Mutating a nanobody against an acyl-CoA dehydrogenase family protein

We start with a nanobody of 119 residues, sitting against a mostly helical patch on an acyl-CoA dehydrogenase family protein from Actinomadura madurae. Every structure and binding outcome here is computed, and none is measured.

Our starting binder is: QVQLVESGGGLVQAGGSLRLSCTASGRGLNIFSMAWFRQAPGKEREFLATVLWDDGGTYYMDSVKGRFTISRDKGKNTVYLQMDSLKPEDTAVYYCTAEGWRDPNGLYWGQGTQVTVSS

Its target is: MGGCADSVAALWQDEGRWFVADVPAATVTVVPGHDLAGQPRDDVQVDLAALRGVPVAEPVRREYLLRGALARAVQSTGALEQAVELSISHTSQRHQFGRPIAKFQAVQQLVADAACESALARAATDAAVAALVRGTDTLDELELRIAIARSVTGHAISVVVRNAHQVHGAIGTTLEHPLHEVTLPALAWRAEFGSLDHWDQRLTDLLIGAGGRAWQLGVPLR

Structure prediction before any mutation:
Amino acid sequence: MGGCADSVAALWQDEGRWFVADVPAATVTVVPGHDLAGQPRDDVQVDLAALRGVPVAEPVRREYLLRGALARAVQSTGALEQAVELSISHTSQRHQFGRPIAKFQAVQQLVADAACESALARAATDAAVAALVRGTDTLDELELRIAIARSVTGHAISVVVRNAHQVHGAIGTTLEHPLHEVTLPALAWRAEFGSLDHWDQRLTDLLIGAGGRAWQLGVPLR
Amino acid sequence: QVQLVESGGGLVQAGGSLRLSCTASGRGLNIFSMAWFRQAPGKEREFLATVLWDDGGTYYMDSVKGRFTISRDKGKNTVYLQMDSLKPEDTAVYYCTAEGWRDPNGLYWGQGTQVTVSS
């Protein structure tokens, strides 16, 4: 397929196999409110019977999905770090009973737990990114790293988002001010490219399939 | 022990509207957030929207933003999904979810309610 300057890459599944093709833009049916151009996903309206697609090997499709999953873990980790920073700033500036609320043990514990979970998410996510960049892992080994990152970030989101909202609201603050701009997207990103339940189960399956012990040794990010 | 019960699904013509409801019950559930997902036949489950329980903050995926509205009634422990301008591609089983404060179980899921949009 040479010389196609105005084309759209299409990726689709047929009979359990994945295919890719360059589709000339002139042959794509555009329906009002339908985004056909620039969408390599299966939500493009194209007559598949008329295409001469090249089969996409399962490892290529799998790696694409794994990279999306890792990208969401990276984004989530950034949001968690922002939520912790907002919480530290808020608790240092907000006063109750004549002192900054950061001085109360209950607030200190909530912020410390959030900071710890955020640090674990960063460590697991950075390890998966490093494995991807090295490029020497098999897809199974890479998936294990990504499953760890997704499981750790997904559980970290639960702790960090809840604790951040609690310290902003539960200790006399009435202001939920830019916090939701970081916490709401994290809740959504945790659900993309596999849910938390999916990645927890996948991690368990990968560890059992490798002949190793499951999570009984804890979650060693190191 | 926690139960989420969806209702309001059914058959509707393209361009029409439906309102889904999901009521959470059970001891010990202190709701932090609720959300809606859907799953069309042969596809992965798709996140649609979420609402934070205490302040009502919402987030929508682009695919439904402007057409779907999530809301909640704290007194009834109920989340709603108002779906307007429905299209045949909105045909799916719709699930509600909840996440509790301090709950180690993660997300709770409802059984799902079928929505079918005819052309």
């Amino acid at each position: 397929m040479g010389g196609c300057a105005d084309s759209v890459a299409a990726l689709w599944q047929d009979e359990g196999r994945w295919f890719v093709a360059d589709v000339p833009a002139a042959t794509v049916t555009v329906v009002p409110g339908h985004d056909l151009a620039g969408q390599p996903r299966d939500d493009v309206q194209v007559d598949l019977a008329a295409l001469r697609g090249v089969p996409v090997a399962e490892p290529v499709r799998r790696e694409y999905l794994l990279r999306g999953a890792l990208a969401r873990a990276v984004q989530s980790t950034g949001a968690l770090e922002q939520a912790v920073e907002l919480s530290i700033s808020h608790t240092s500036q907000r006063h109750q009973f004549g002192r900054p609320i950061a001085k109360f043990q209950a607030v200190q514990q909530l912020v410390a737990d959030a900071a710890c979970e955020s640090a674990l998410a960063r460590a697991a996510t950075d390890a998966a990114v490093a494995a991807l960049v090295r490029g020497t892992d098999t897809l199974d080994e890479l998936e294990l790293r990504i499953a760890i990152a997704r499981s750790v970030t997904g559980h970290a989101i639960s702790v960090v988002v809840r604790n951040a909202h609690q310290v902003h609201g539960a200790i006399g603050t009435t202001l939920e001010h830019p916090l939701h701009e970081v916490t709401l997207p994290a809740l959504a990103w945790r659900a993309e490219f596999g849910s938390l339940d999916h990645w927890d189960q996948r991690l368990t399956d990968l560890l059992i399939g490798a002949g190793g012990r499951a999570w009984q040794l804890g979650v060693p990010l190191r | 022990q926690v139960q989420l019960v969806e209702s309001g699904g059914g058959l509707v013509q393209a361009g029409g509207s439906l309102r889904l409801s999901c009521t959470a019950s059970g001891r010990g559930l202190n709701i932090f957030s609720m959300a809606w997902f859907r799953q069309a036949p042969g596809k992965e489950r798709e996140f649609l929207a979420t609402v934070l329980w205490d302040d009502g903050g919402t987030y929508y995926m682009d695919s439904v933003k402007g057409r779907f509205t999530i809301s909640r009634d704290k007194g009834k422990n109920t989340v709603y999904l108002q779906m307007d301008s429905l299209k045949p591609e909105d045909t799916a089983v719709y699930y509600c979810t909840a996440e509790g404060w301090r709950d180690p179980n993660g997300l709770y899921w409802g059984q799902g309610t079928q929505v079918t949009v005819s052309s």

Numbering runs sequentially along each chain, with no antibody scheme. In the binder's CDR1, Phe32 rests on the target's Val161, Arg162 and His165. In CDR2, Leu52 meets target His165 and Leu184, while Tyr59 covers Leu184, Pro185 and Ala188. In CDR3, Glu99 hydrogen-bonds to target Ser158 and forms a salt bridge with Arg190, the Gly100 backbone hydrogen-bonds to Arg162, and Trp101 lies along Arg162, His165 and Gln166. Framework residues Phe37, Phe47 and Met61 add contacts around target Ala188, Ala191 and Glu192. We compare each mutant with the best design so far, which we call the template. Mutations are always in the binder.

After Leu52Gln and Glu99Met, the binder likely binds far more loosely. The mutant cannot be placed reliably on the target, so we reason from the old contacts. Methionine has no charge to offer target Arg190, and glutamine brings a polar amide to the greasy Leu184. Either could be costly.

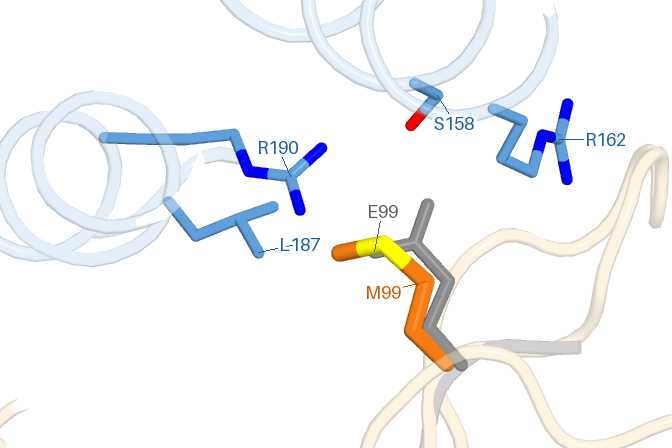
Glu99Met is overlaid on the template's pose, with the old side chain gray, the new one orange, and target Ser158, Arg162, Leu187 and Arg190 blue. The close-ups each come from a single predicted structure, whose polar contacts are dashed; the text follows the consensus of the predictions, so the two can differ.

In terms of binding, the Ser33Val mutant is predicted to be severely impaired. Ser33, in CDR1, has no lasting contact with the target, and the mutant has no dependable pose. Valine replaces a hydroxyl with branched hydrocarbon, but the contacts do not explain the drop.

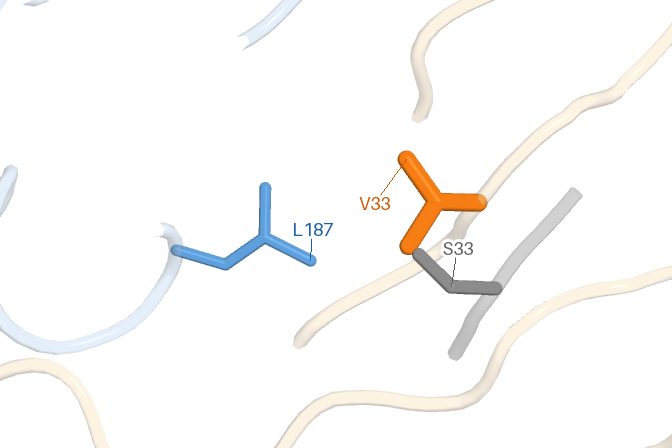
Ser33Val is shown beside target Leu187.

Next come Phe32Tyr and Thr50Pro, which are expected to make the nanobody bind much worse. No clear binding arrangement emerges. Tyrosine adds a hydroxyl to the ring lying against target Val161, Arg162 and His165. Thr50 only grazes target Leu184, but proline removes a backbone hydrogen-bond donor and might distort the strand entering CDR2. We cannot separate these effects.

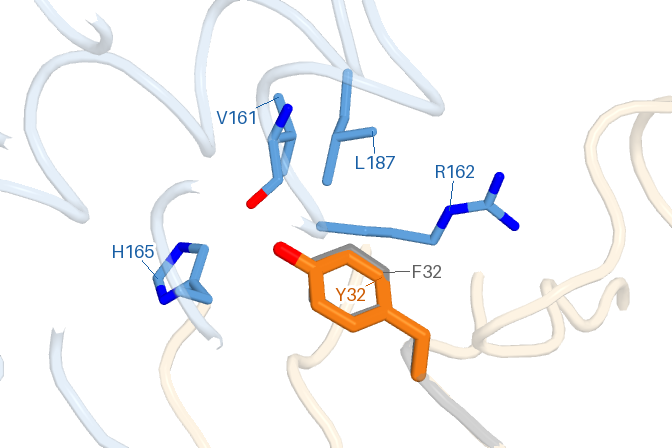
Phe32Tyr is overlaid on the template's pose, near target Val161, Arg162, His165 and Leu187.

The mutant with Gly57Trp and Tyr59Lys is modelled as a far weaker binder than the template. Its position on the target is uncertain. Lysine gives up the flat ring covering target Leu184, Pro185 and Ala188, and tryptophan may be too bulky where glycine just brushes Leu184. The starting design remains our template.

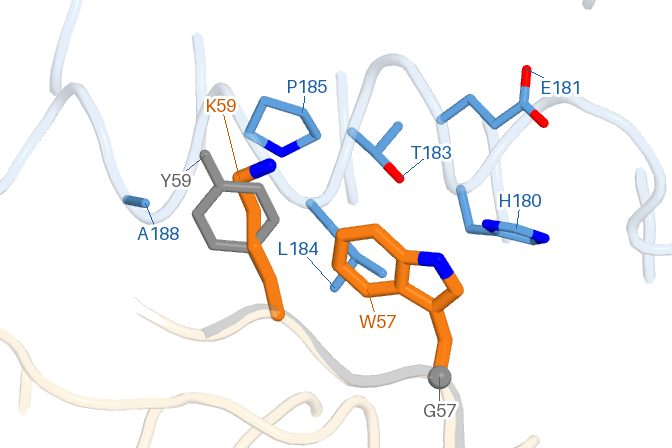
Gly57Trp and Tyr59Lys are overlaid on the template's pose, among target residues including His180, Leu184, Pro185 and Ala188.

Introducing Ser33Val with Asp55Ser greatly raises predicted binding. In CDR2, Asp55 only skims target His165, whereas Ser55 settles against Thr173. Val33 lightly touches target Leu187, and binder Thr50 now rests on Leu184. Meanwhile, Phe47 loses target Ala191 and Gly100 loses its hydrogen bond to Arg162.

Remember that Ser33Val alone fares badly, so with valine present, Asp55Ser makes the difference. Perhaps shedding the charge lets the loop approach without the cost of stripping water from a carboxylate. Whether valine itself helps is unknown. Both mutations go into our new template.

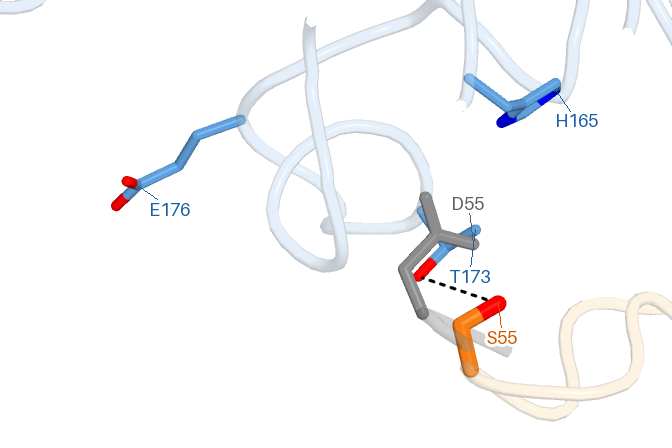
Asp55Ser is shown with target His165, Thr173 and Glu176.

After Tyr59Gln and Gly100Ile, the nanobody is expected to hold on much more loosely. We get no trustworthy pose. Glutamine probably cannot replace a ring that, in this template, reaches target Leu36 as well as Leu184, Pro185 and Ala188. Isoleucine may also crowd CDR3, where glycine passes close to target Arg162.

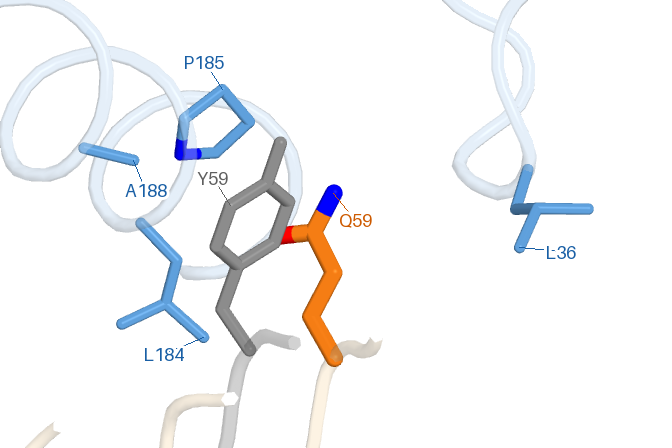
Tyr59Gln is shown with target Leu36, Leu184, Pro185 and Ala188.

For the mutant with Ser55Asp and Gly100Asn, computed binding is badly impaired. The complex is too uncertain to read new contacts from. Aspartate restores the charge where serine meets target Thr173, so the result fits our earlier suggestion. But asparagine also replaces a flexible glycine near target Arg162, and could be responsible instead.

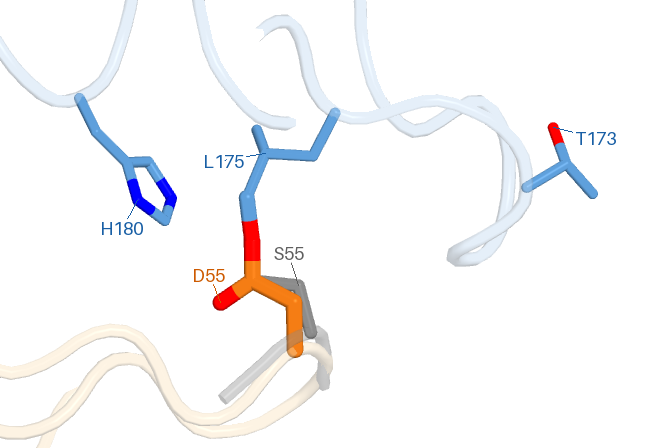
Ser55Asp is shown with target Thr173, Leu175 and His180.

Now take Tyr59Phe with Glu99His, which make predicted binding far worse. Again the binder finds no convincing placement. Phenylalanine keeps the ring and drops only the hydroxyl, while histidine removes the negative charge that, in this template, pairs with target Arg162 and Arg190. That looks the likelier cause, though neither mutation is tested alone.

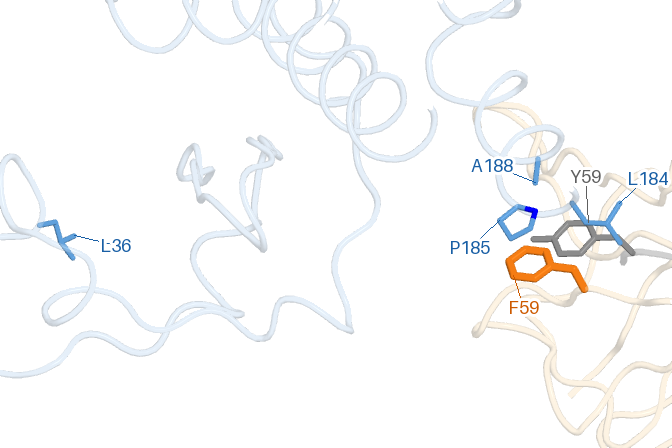
Tyr59Phe is shown with target Leu36, Leu184, Pro185 and Ala188.

The mutant combining Thr50Pro and Glu99Met is predicted to be a much weaker binder than the template. Its pose is unresolved. Proline replaces a threonine now resting on target Leu184, and methionine cannot form the salt bridges to Arg162 and Arg190. We have met both mutations before, but always with a partner, so their shares remain unknown.

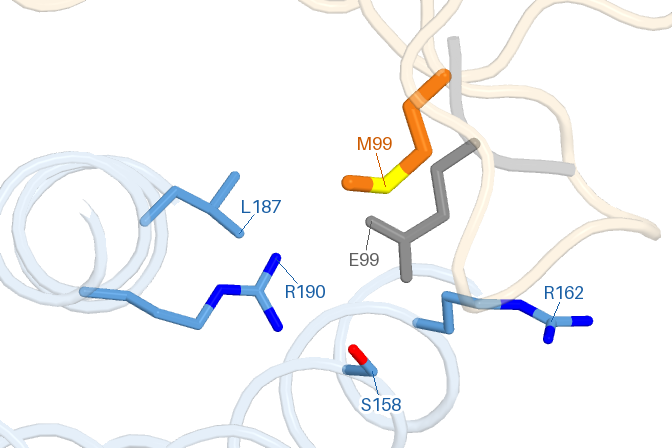
Glu99Met is shown with target Ser158, Arg162, Leu187 and Arg190.

Introducing Glu99Tyr alone sharply lowers modelled binding. There is no reliable pose, but this time we can assign the effect to one position. A bulky, neutral ring replaces the carboxylate that pairs with target Arg162 and Arg190. A need for negative charge there would also fit the methionine and histidine mutants.

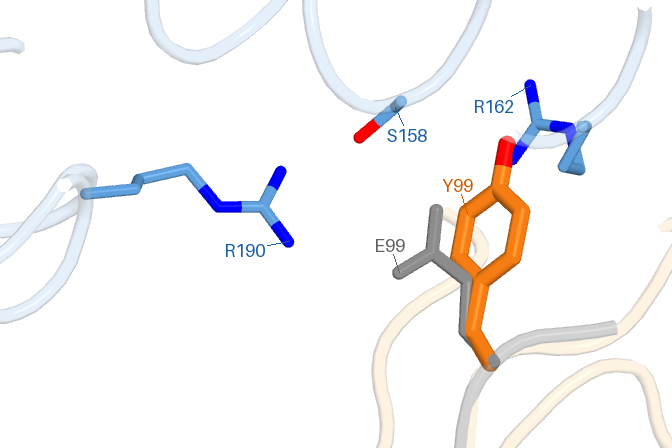
Glu99Tyr is overlaid on the template's pose, near target Ser158, Arg162 and Arg190.

After Leu52Arg and Ser55Gly, the binder is expected to bind far more loosely. It has no well-defined seat on the target. Arginine puts a long, charged side chain where leucine fits against target His165 and Leu184, while glycine removes the side chain that meets Thr173. This pair cannot tell us which matters.

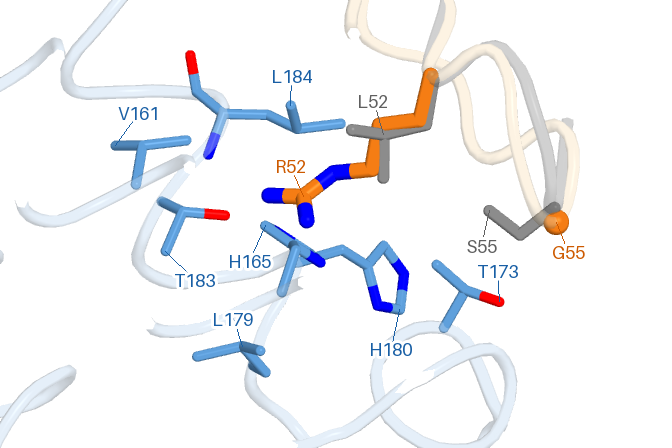
Leu52Arg and Ser55Gly are overlaid on the template's pose, among target residues including His165, Thr173, His180 and Leu184.

As for Leu52Ile, its predicted binding is heavily impaired. Here we do have contacts to compare: leucine reaches target His165 and Leu184, while isoleucine keeps only Leu184. These side chains have the same atoms, but isoleucine branches closer to the backbone. Shape appears to matter here as well as hydrophobicity, and the template keeps its leucine.

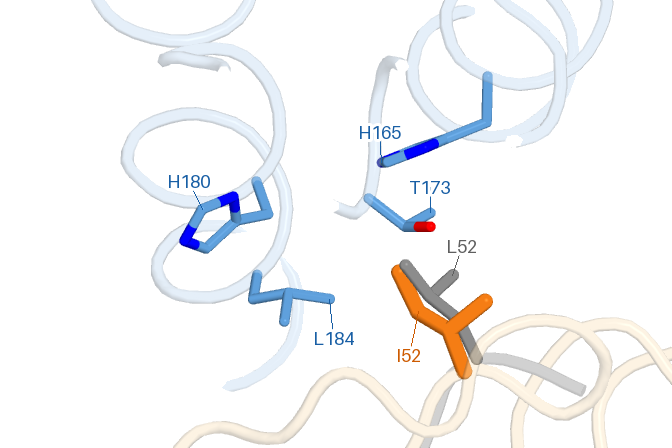
Leu52Ile is shown with target His165, Thr173, His180 and Leu184.

Ser55Gly on its own is predicted to make the nanobody bind better. Glycine retains only a glancing contact with target Thr173, but over in CDR3, Glu99 now lies against target Arg162 and Gly100 regains its backbone hydrogen bond to that arginine. A more flexible CDR2 turn may let the whole binder settle differently. The result also points to Leu52Arg as the damaging half of the earlier pair. Gly55 joins Val33 in the template.

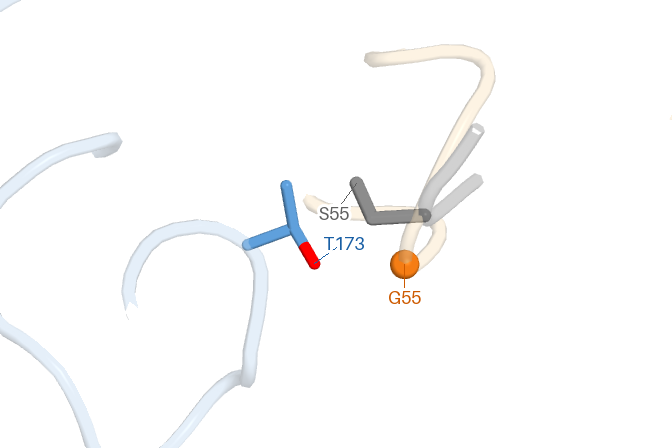
Ser55Gly is shown beside target Thr173.

The Arg102Ser mutant is about the same as the template in computed binding. Neither residue at this CDR3 position keeps in contact with the target, which probably explains the tolerance. Binder Glu99 loses its packing against target Arg162 at little apparent cost. We keep the template.

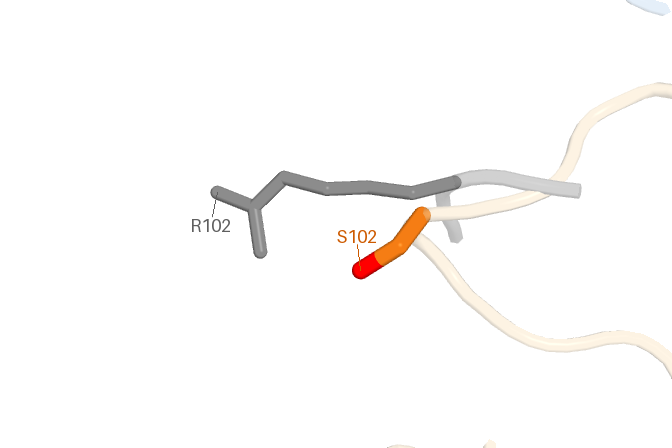
Arg102Ser is shown with no target residue close enough to draw.

Introducing Arg102Ser with Asn105Ser leaves predicted binding essentially intact. Position 105, also in CDR3, makes no steady contact before or after, and Glu99 again loses that packing on target Arg162. Small polar residues seem acceptable at both positions, but neither mutation is carried forward.

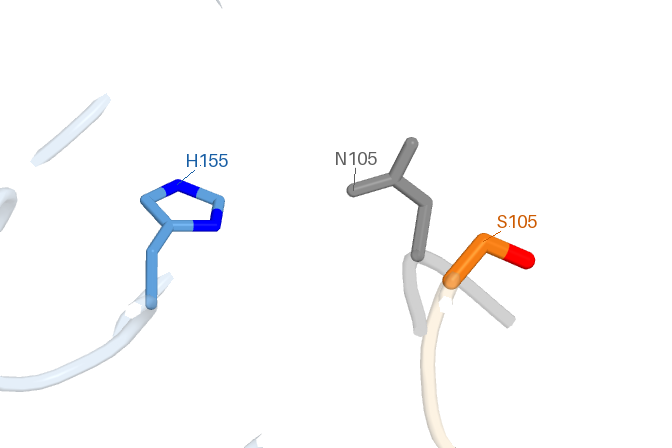
Asn105Ser is shown with target His155.

After Gly57Ala and Tyr59Leu, the binder is predicted to bind more loosely. Alanine makes firmer contact with target His180, which glycine only brushes. Leucine keeps target Leu184 and Pro185 but misses Ala188, and target Arg162 loses both its packing with Glu99 and its hydrogen bond to Gly100. The missing ring or the added methyl could be shifting the binder, and we keep neither mutation.

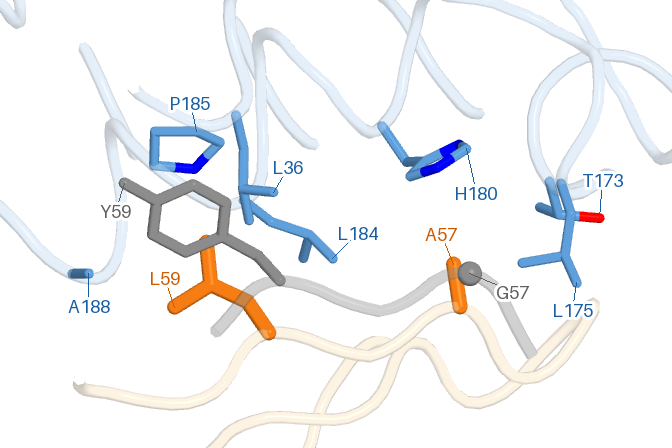
Gly57Ala and Tyr59Leu are shown among target residues including His180, Leu184, Pro185 and Ala188.

Our best design, then, differs from the start by Ser33Val and Asp55Gly. It is predicted to bind far better, with moderate confidence in the modelled interface.

Its sequence is: QVQLVESGGGLVQAGGSLRLSCTASGRGLNIFVMAWFRQAPGKEREFLATVLWDGGGTYYMDSVKGRFTISRDKGKNTVYLQMDSLKPEDTAVYYCTAEGWRDPNGLYWGQGTQVTVSS

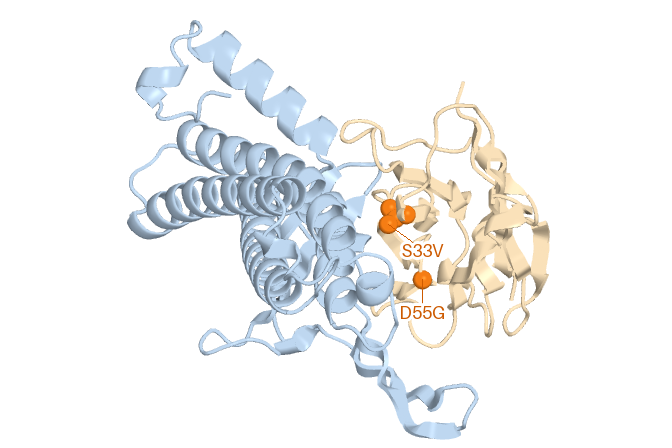
The whole final complex is shown with the target pale blue, the binder pale orange, and the changes at positions 33 and 55 as orange spheres.

So what does this target want? The predictions favor a negative charge facing its Arg162 and Arg190, supplied by binder Glu99, with the backbones of Gly100 and Trp101 hydrogen-bonding to Arg162. Around that, they favor aromatic and hydrophobic cover for the helices: binder Phe32 and Trp101 against target Arg162 and His165, and Tyr59 across Leu184, Pro185 and Ala188. Binder Val33, Thr50, Phe47 and Phe37 fill in against target Leu187, Leu184, Ala188 and Ala191, respectively. In CDR2, the preference is for leucine at 52, now meeting target His165 and Thr173, and a small, uncharged residue at 55, where glycine is the best of those tried.

The predictions argue most directly against replacing Glu99 or Leu52, and against combining Val33 with Asp55. With less certainty, because the mutations come in pairs, they discourage proline at 50, side chains at 57 and 100, and changes to the rings at 32 and 59. Binder positions 102 and 105 make no steady contact with the target, and are where the predictions leave some freedom.